The target, a Tn3 transposase DDE domain-containing protein from Gammaproteobacteria, presents a helical surface that is greasy in the middle and dotted with charge at its edges. A binder has to cover the grease closely while giving the acidic and basic side chains suitable partners. Every structure here is a model, and every binding effect is a prediction scored from such models, not a measurement.

Target sequence: MLDLYKQIPPTRITDLLLEVDAATGFTEAFTHLRTGAPCADRIGLMNVILAEGINLGLRKMADATNTHTFWELIRIGRWHVEGEAYDRALAMVVEASASSDGQFLLQTR

Starting binder, a minibinder: DDDDDDDEFQRALESAVSSGSSSDFLRAASLFQRASRRSRDPNLSKRRKLFALALLFRAAPDPEGREEYRSQAREIRRQ

Co-folded model of the target and the binder:
């Protein structure tokens, strides 16, 4: 069914994030504000990160992916996605590039 | 943020993912980095930095490009 519609650009873009996460572990930075546990729903987390990063919004992301409801994405964003989590995630990508001979960060102009 | 920038983000990401070419990933990374610097919302700025990093990671898989990006990564972390 999904292949017939050919409507998976957001899922292909989250595959990019999955590839980076496999190398860096950056999604572990998005810990639950109350429990400190990593987000158990990596795909949902990446959908939130993508939707917020391109200003798509969680409603449109939920409609586009059909894998998560709007409210599931809202919950993930509310409990796991904070500015300090992004700081930790950025640091993890930088550290992985140093450790694995990977190289990844924009700073330049 | 600018609506034109929002459409451009999605198109750049789709083009890079579809083509798999380093130049498309670098172009997309540059877009996100410029948008990050323009953002007045610090959380949006950080989200866009993460995308820029991810795209650079994907763009430079070989050893020769790694040192340049590693240096850039250290500098951004210091900020």
């Amino acid at each position: 069914m999904l292949d017939l519609y050919k409507q998976i650009p957001p899922t292909r873009i989250t595959d990019l994030l999955l590839e980076v996460d496999a190398a860096t572990g950056f999604t572990e930075a998005f810990t639950h504000l109350r429990t400190g546990a990593p987000c158990a729903d990596r795909i949902g987390l990446m959908n939130v990160i993508l939707a917020e990063g391109i200003n798509l919004g969680l409603r449109k992301m939920a409609d586009a992916t059909n894998t998560h409801t709007f409210w599931e994405l809202i919950r993930i964003g509310r409990w796991h996605v904070e500015g300090e989590a992004y700081d930790r995630a950025l640091a993890m990508v930088v550290e992985a590039s140093a450790s694995s001979d990977g190289q990844f960060l924009l700073q330049t102009r | 943020d600018d609506d034109d920038d929002d459409d451009e983000f999605q198109r750049a990401l789709e083009s890079a993912v579809s083509s798999g070419s380093s130049s498309d990933f670098l172009r997309a990374a540059s877009l996100f980095q410029r948008a990050s610097r323009r953002s007045r919302d610090p959380n949006l700025s950080k989200r866009r930095k993460l995308f820029a990093l991810a795209l650079l990671f994907r763009a430079a898989p070989d050893p020769e490009g790694r040192e340049e990006y590693r240096s850039q990564a250290r500098e951004i972390r210091r900020q």

Helix 3 of the binder does most of the work. Its Phe51 covers target Leu17, Ile49 and Leu50, its Leu50 reaches target Phe26, Tyr86 and Leu90, and its Lys46, Arg47 and Arg58 pair with target Asp87, Glu52 and Glu19. Helix 1 adds Phe9 over target Ile54 and Leu13 over target Ile13. The starting design is the first parent.

## Candidate 1: positions 32 and 48

This candidate carries aspartate in place of Phe32 and lysine in place of Arg48. In the parent, Phe32 on helix 2 lies against target Ile54, and Arg48 on helix 3 hydrogen-bonds to the backbone of target Gly53.

Binding with both replacements is predicted to be far worse than that of the parent, which stays. The model finds no dependable placement, so there are no new contacts to read. An acid facing Ile54 is a plausible culprit, but the pair cannot be separated.

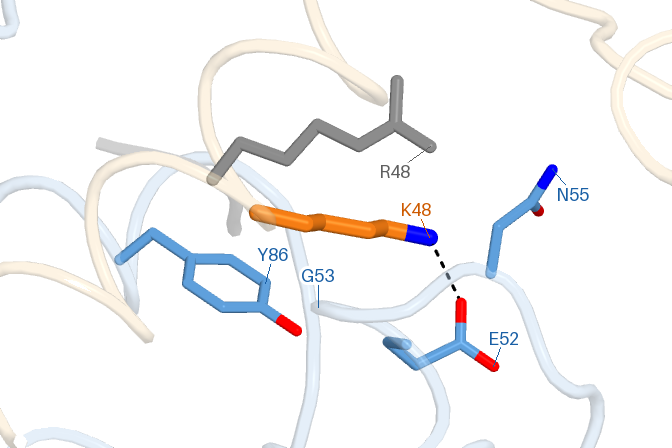
Lysine in place of Arg48, with the old side chain in gray, the new one in orange, and target Glu52, Gly53, Asn55 and Tyr86 in blue. Throughout, dashed lines are the polar contacts of just the one model drawn; only those that persist from model to model count as bonds in the text.

## Candidate 2: position 55

Here asparagine stands in place of Leu55, a helix 3 residue that rests on target Leu16.

In simulations of the complex, this variant is predicted to bind more favorably than the parent, and it becomes the new parent. The binder shifts, Asn55 only grazes target Leu16, and binder Arg66 loses its contact with target Asp101. The contacts do not explain the gain; perhaps this spot is exposed enough to suit a polar side chain.

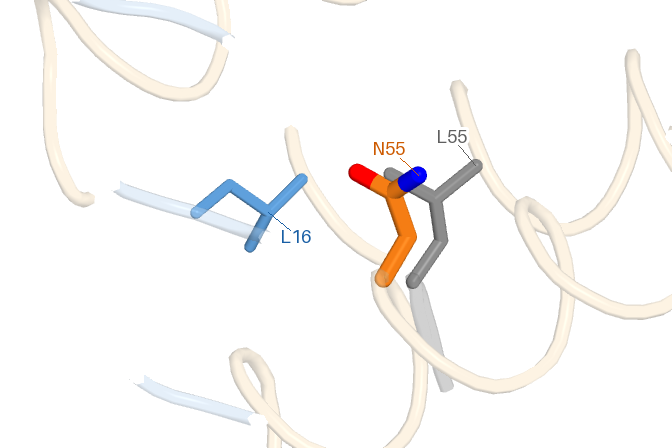
Asparagine in place of Leu55, near target Leu16.

## Candidate 3: positions 46 and 55

Threonine in place of Lys46 joins valine in place of the binder's new Asn55. Lys46 touches target Tyr86, Asp87 and Leu90 and forms a salt bridge with Asp87; Asn55 grazes target Leu16.

Scored in the model, the pair earns a verdict of strongly detrimental, so the parent stands. Thr46 keeps its neighbors and hydrogen-bonds to Asp87, but the binder shifts and Phe9 and Phe32 both leave target Ile54. Losing the lysine's positive charge beside Asp87 may contribute, though Val55 shares the result.

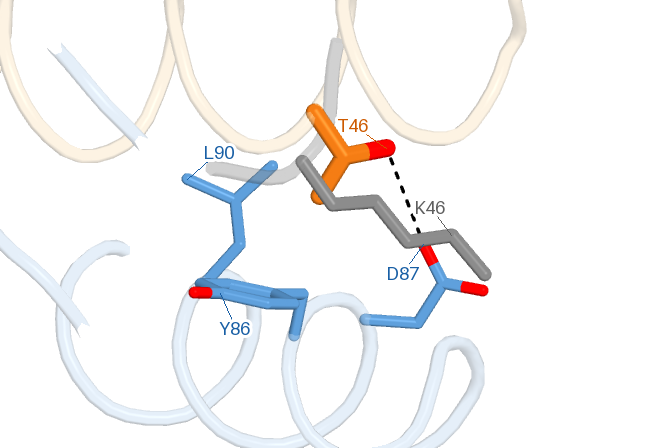
Threonine in place of Lys46, with target Tyr86, Asp87 and Leu90.

## Candidate 4: positions 14 and 17

On helix 1, isoleucine in place of Glu14 is combined with tryptophan in place of Val17. Glu14 lies against target Ile8 and Ile13, Val17 against target Arg12.

Versus the parent, this variant is probably the weaker binder by a wide margin, and it is dropped. Ile14 now meets target Leu4 and Ile8, and Trp17 meets Ile13 and Leu16, but the binder shifts and Leu13 loses target Ile13. Tryptophan's bulk may force that move; the pair leaves this unproven.

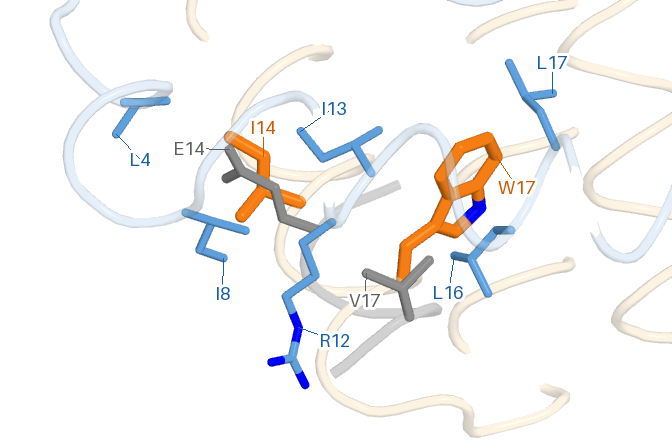
Isoleucine in place of Glu14 and tryptophan in place of Val17, with target Leu4, Ile8, Arg12, Ile13, Leu16 and Leu17.

## Candidate 5: positions 13 and 57

Valine replaces Leu13 and methionine replaces Phe57. Leu13 covers target Ile13, while Phe57, late in helix 3, sits among target Ala23, Thr24, Ala96 and Ser97.

Binding after these replacements is predicted to be worse than that of the parent, which is kept. Val13 touches target Arg12 and Ile13, and Met57 touches Thr24 and Leu106. The binder shifts, and Phe9 and Phe32 again lose target Ile54. Methionine lacks the broad ring of phenylalanine, which may matter, but Val13 could be equally responsible.

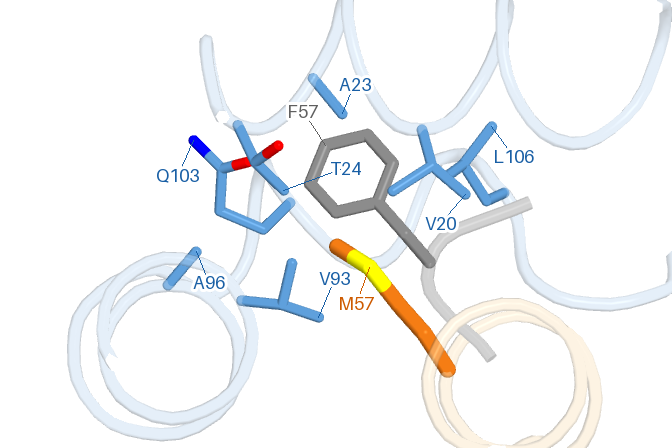
Methionine in place of Phe57, with target Val20, Ala23, Thr24, Val93, Ala96, Gln103 and Leu106.

## Candidate 6: position 10

The single replacement is aspartate in place of Gln10, a helix 1 residue that lightly brushes target Ile8 and Ile13.

In simulations of the complex, the variant is predicted to bind less favorably than the parent, so Gln10 remains. Asp10 holds no steady contact with the target. A likely reason is that a full negative charge is less at home beside two isoleucines than a neutral amide.

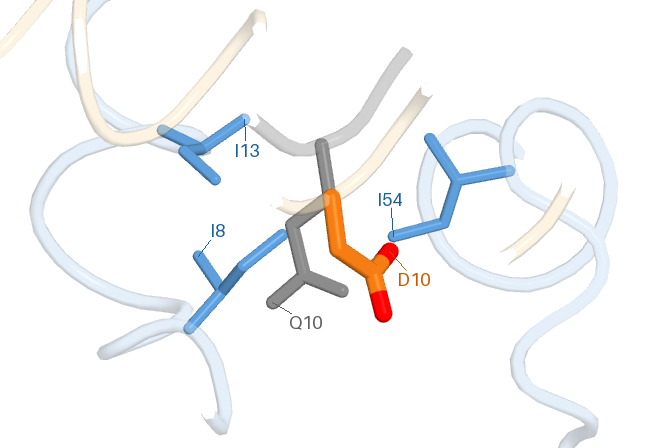
Aspartate in place of Gln10, with target Ile8, Ile13 and Ile54.

## Candidate 7: position 69

Phenylalanine goes in place of Tyr69 on helix 4, a residue with no steady contact to the target.

The modelled verdict is inconsequential: predicted binding is about the same, and the parent is retained. Phe69 does not touch the target either, which probably explains the result. Small changes appear elsewhere, with binder Phe57 losing target Ala96 and Ser97 while Arg70 gains Ser97.

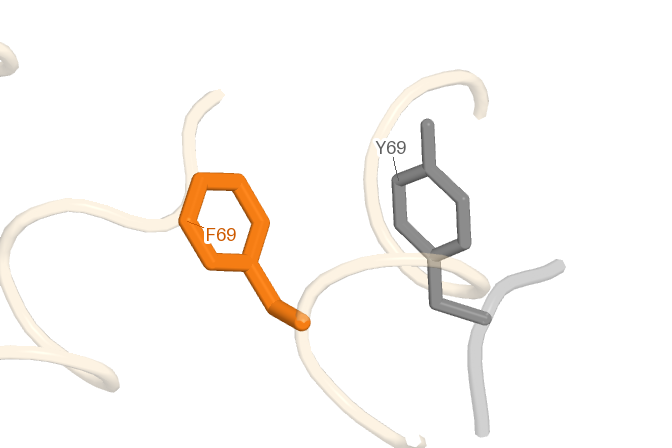
Phenylalanine in place of Tyr69, with the old binder laid onto the new pose and no target residue close enough to be drawn.

## Candidate 8: position 50

Valine takes the place of the binder's Leu50, which reaches target Phe26, Tyr86 and Leu90 from the middle of helix 3.

Versus the parent, this variant is probably a much weaker binder, and the parent stands. Val50 keeps Tyr86 and Leu90 but loses Phe26, the binder shifts, and neighboring Leu53 loses target Val94. The shorter side chain probably leaves part of the greasy surface uncovered.

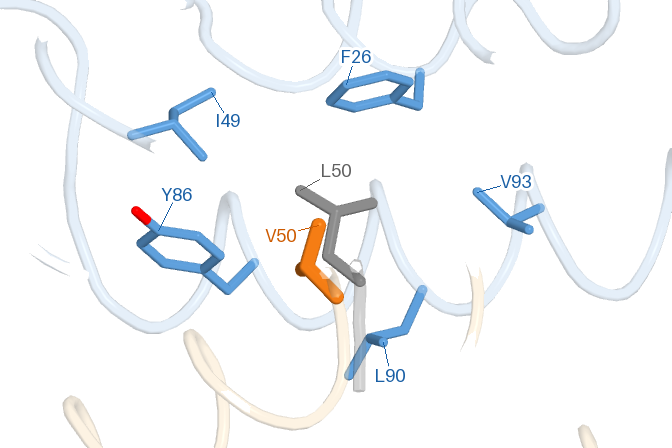
Valine in place of Leu50, with target Phe26, Ile49, Tyr86, Leu90 and Val93.

## Candidate 9: positions 47 and 48

Alanine in place of Arg47 comes with lysine in place of Arg48. Arg47 lies against target Glu52 and Tyr86 and forms a salt bridge with Glu52; Arg48 hydrogen-bonds to the backbone of target Gly53.

Binding with both replacements is predicted to be better than that of the parent, and both carry forward. Ala47 still touches Glu52 and Tyr86. Lys48 hydrogen-bonds to the backbone of Glu52 and to target Asn55, and binder Asn43 now reaches Glu82, Gly83 and Tyr86. These new polar contacts may repay the lost salt bridge, but the two replacements are not separated.

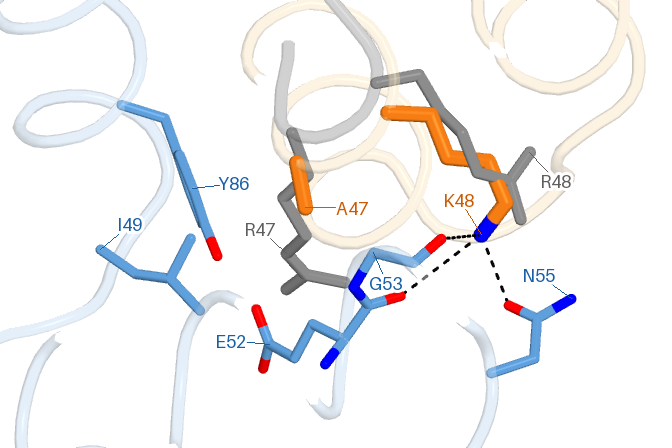
Alanine in place of Arg47 and lysine in place of Arg48, with target Ile49, Glu52, Gly53, Asn55 and Tyr86.

## Candidate 10: positions 50 and 53

Proline in place of Leu50 is paired with alanine in place of Leu53. Leu50 touches target Phe26, Tyr86 and Leu90; Leu53 touches target Leu90, Val93 and Val94.

In simulations of the complex, this variant is predicted to bind far less favorably than the parent, which remains. Pro50 keeps only Tyr86, Ala53 keeps only Val93, and binder Asn43 loses its recent contacts. Proline is a poor fit within a helix, a likely cause of trouble, though the smaller Ala53 may add to it.

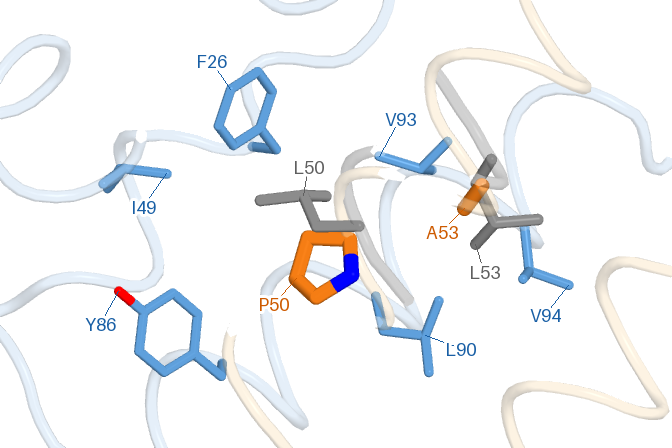
Proline in place of Leu50 and alanine in place of Leu53, with target Phe26, Ile49, Tyr86, Leu90, Val93 and Val94.

## Candidate 11: positions 6 and 43

Serine in place of Asp6 accompanies isoleucine in place of Asn43. Asp6, on helix 1, lies against target Asn55; Asn43, at the start of helix 3, touches target Glu82 and Tyr86 and hydrogen-bonds to the backbone of Gly83.

The model's verdict is beneficial, and both replacements carry forward into a new parent. Ser6 merely skims target Ile54, Asn55 and Leu56. Ile43 keeps Glu82 and Tyr86 but gives up the hydrogen bond. Greasy contact with the tyrosine ring may outweigh that loss, though Ser6 could also contribute.

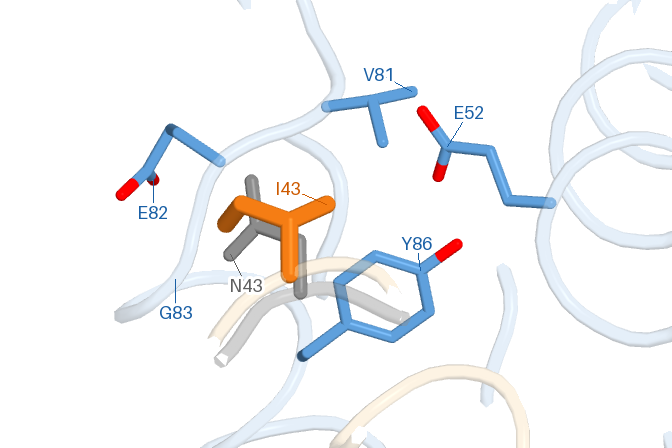
Isoleucine in place of Asn43, with target Glu52, Val81, Glu82, Gly83 and Tyr86.

## Candidate 12: positions 5 and 48

Histidine replaces Asp5, and methionine replaces Lys48. Asp5 has no steady contact with the target; Lys48 lies against target Gly53 and hydrogen-bonds to target Asn55 and the backbone of Glu52.

Versus the parent, this variant is probably a far weaker binder, so neither replacement is kept. His5 still touches nothing, Met48 retains only Gly53, and the binder shifts. Methionine cannot replace lysine's hydrogen bonds, a reasonable explanation that the pairing leaves unconfirmed.

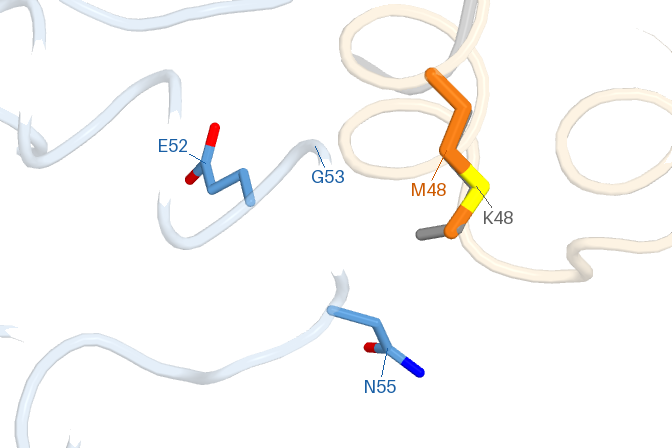
Methionine in place of Lys48, with target Glu52, Gly53 and Asn55.

## Candidate 13: positions 9 and 57

Glutamate in place of Phe9 is combined with lysine in place of Phe57. Phe9 covers target Ile54, and Phe57 sits among target Ala23, Thr24, Ala96 and Ser97.

Binding with these replacements is predicted to be worse than that of the parent, which stays. Glu9 has no steady contact, Lys57 touches Val20 and Thr24, and the binder shifts. Charged side chains probably make poor substitutes for aromatic rings on this greasy surface, but the share owed to each is unknown.

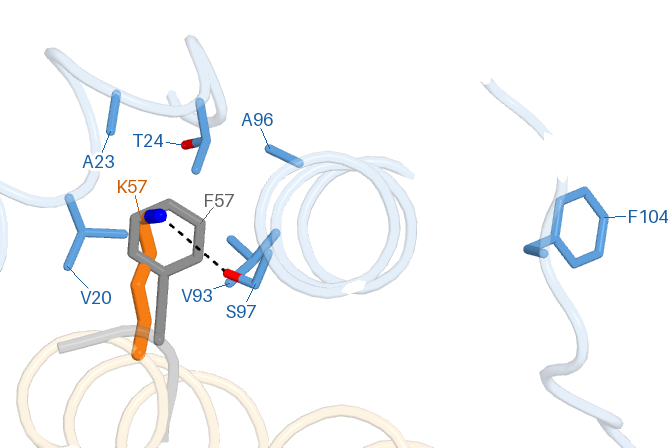
Lysine in place of Phe57, with target Val20, Ala23, Thr24, Val93, Ala96, Ser97 and Phe104.

## Candidate 14: position 51

Histidine goes in place of Phe51, the helix 3 residue set against target Leu17, Ile49, Leu50 and Gly53.

In simulations of the complex, the variant is predicted to bind about as favorably as the parent, and Phe51 is retained. His51 keeps Leu17, Ile49 and Leu50, loses Gly53, and hydrogen-bonds to the backbone of Ile49. That bond may offset the less greasy ring.

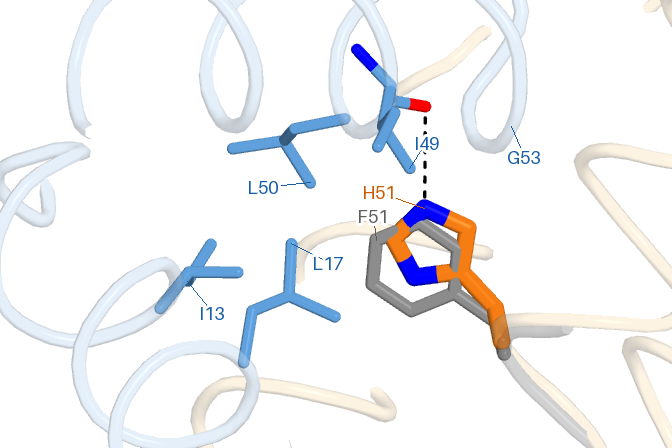
Histidine in place of Phe51, with target Ile13, Leu17, Ile49, Leu50 and Gly53.

## Candidate 15: position 69

Aspartate now stands in place of Tyr69, which still has no steady contact with the target.

The predicted verdict is inconsequential, with binding about the same, and the parent stands. Asp69 touches nothing on the target either, so even a new charge here seems too remote to matter.

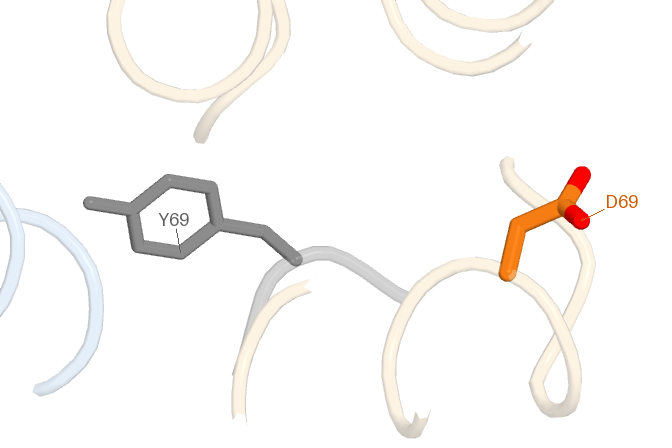
Aspartate in place of Tyr69, with the old binder laid onto the new pose and no target residue close enough to be drawn.

## Candidate 16: position 47

Serine replaces Ala47, which lies against target Glu52 and Tyr86.

Versus the parent, the variant is probably an equally good binder, and Ala47 is retained. Ser47 keeps both neighbors and adds hydrogen bonds to the backbone of Glu52 and Gly53. The cost of burying a polar group may cancel their benefit.

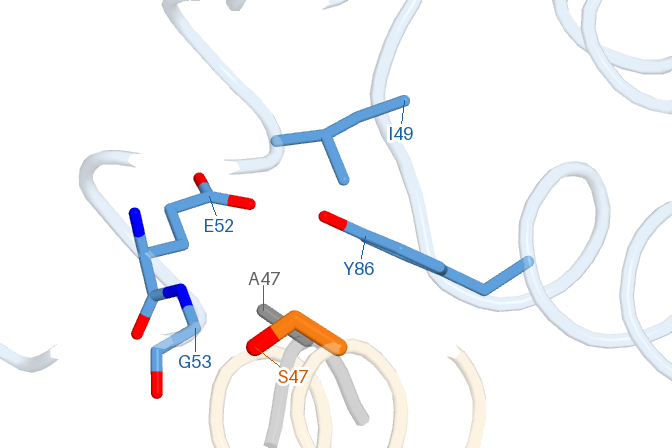
Serine in place of Ala47, with target Ile49, Glu52, Gly53 and Tyr86.

## The resulting design

The best design is the parent set by candidate 11. It carries Ser6, Ile43, Ala47, Lys48 and Asn55, and is predicted to bind far better than the starting design.

Final binder: DDDDDSDEFQRALESAVSSGSSSDFLRAASLFQRASRRSRDPILSKAKKLFALANLFRAAPDPEGREEYRSQAREIRRQ

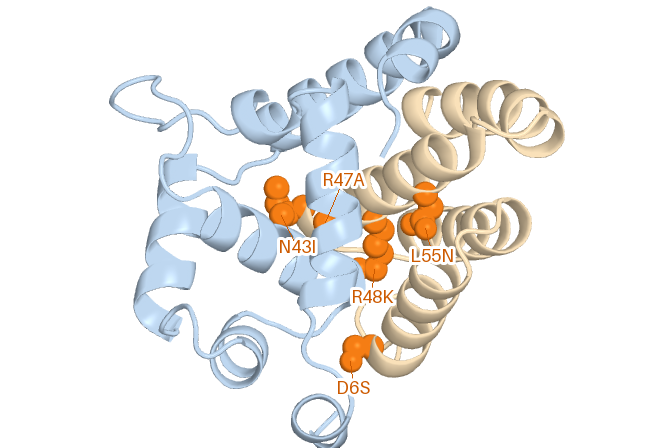
The whole final complex, with the target in pale blue, the binder in pale orange, and side chains that differ from the start as orange spheres.

## What this target wants

The predictions favor a helix 3 that is greasy at its center and selectively polar around it. Position 50 is the clearest case: leucine reaches target Phe26, Tyr86 and Leu90, and even valine is predicted to cost a great deal. Position 51 suits an aromatic ring over Leu17, Ile49 and Leu50, whether phenylalanine or histidine. Phenylalanine is also favored at 57, and at 9 and 32 against Ile54, although those replacements were tested only in pairs.

Around that core, position 47 suits a small residue, alanine or serine. Lysine at 48 looks useful for its hydrogen bonds near Glu52 and Asn55, and isoleucine at 43 for covering Tyr86, again with the doubt that paired replacements leave. Lys46 is probably best kept opposite Asp87, with the same caution. At 55, asparagine is preferred to leucine.

On helix 1, avoid an acid at position 10, and be wary of extra bulk at 14 and 17. Position 69 appears free to serve other needs, such as solubility, since it does not touch the target.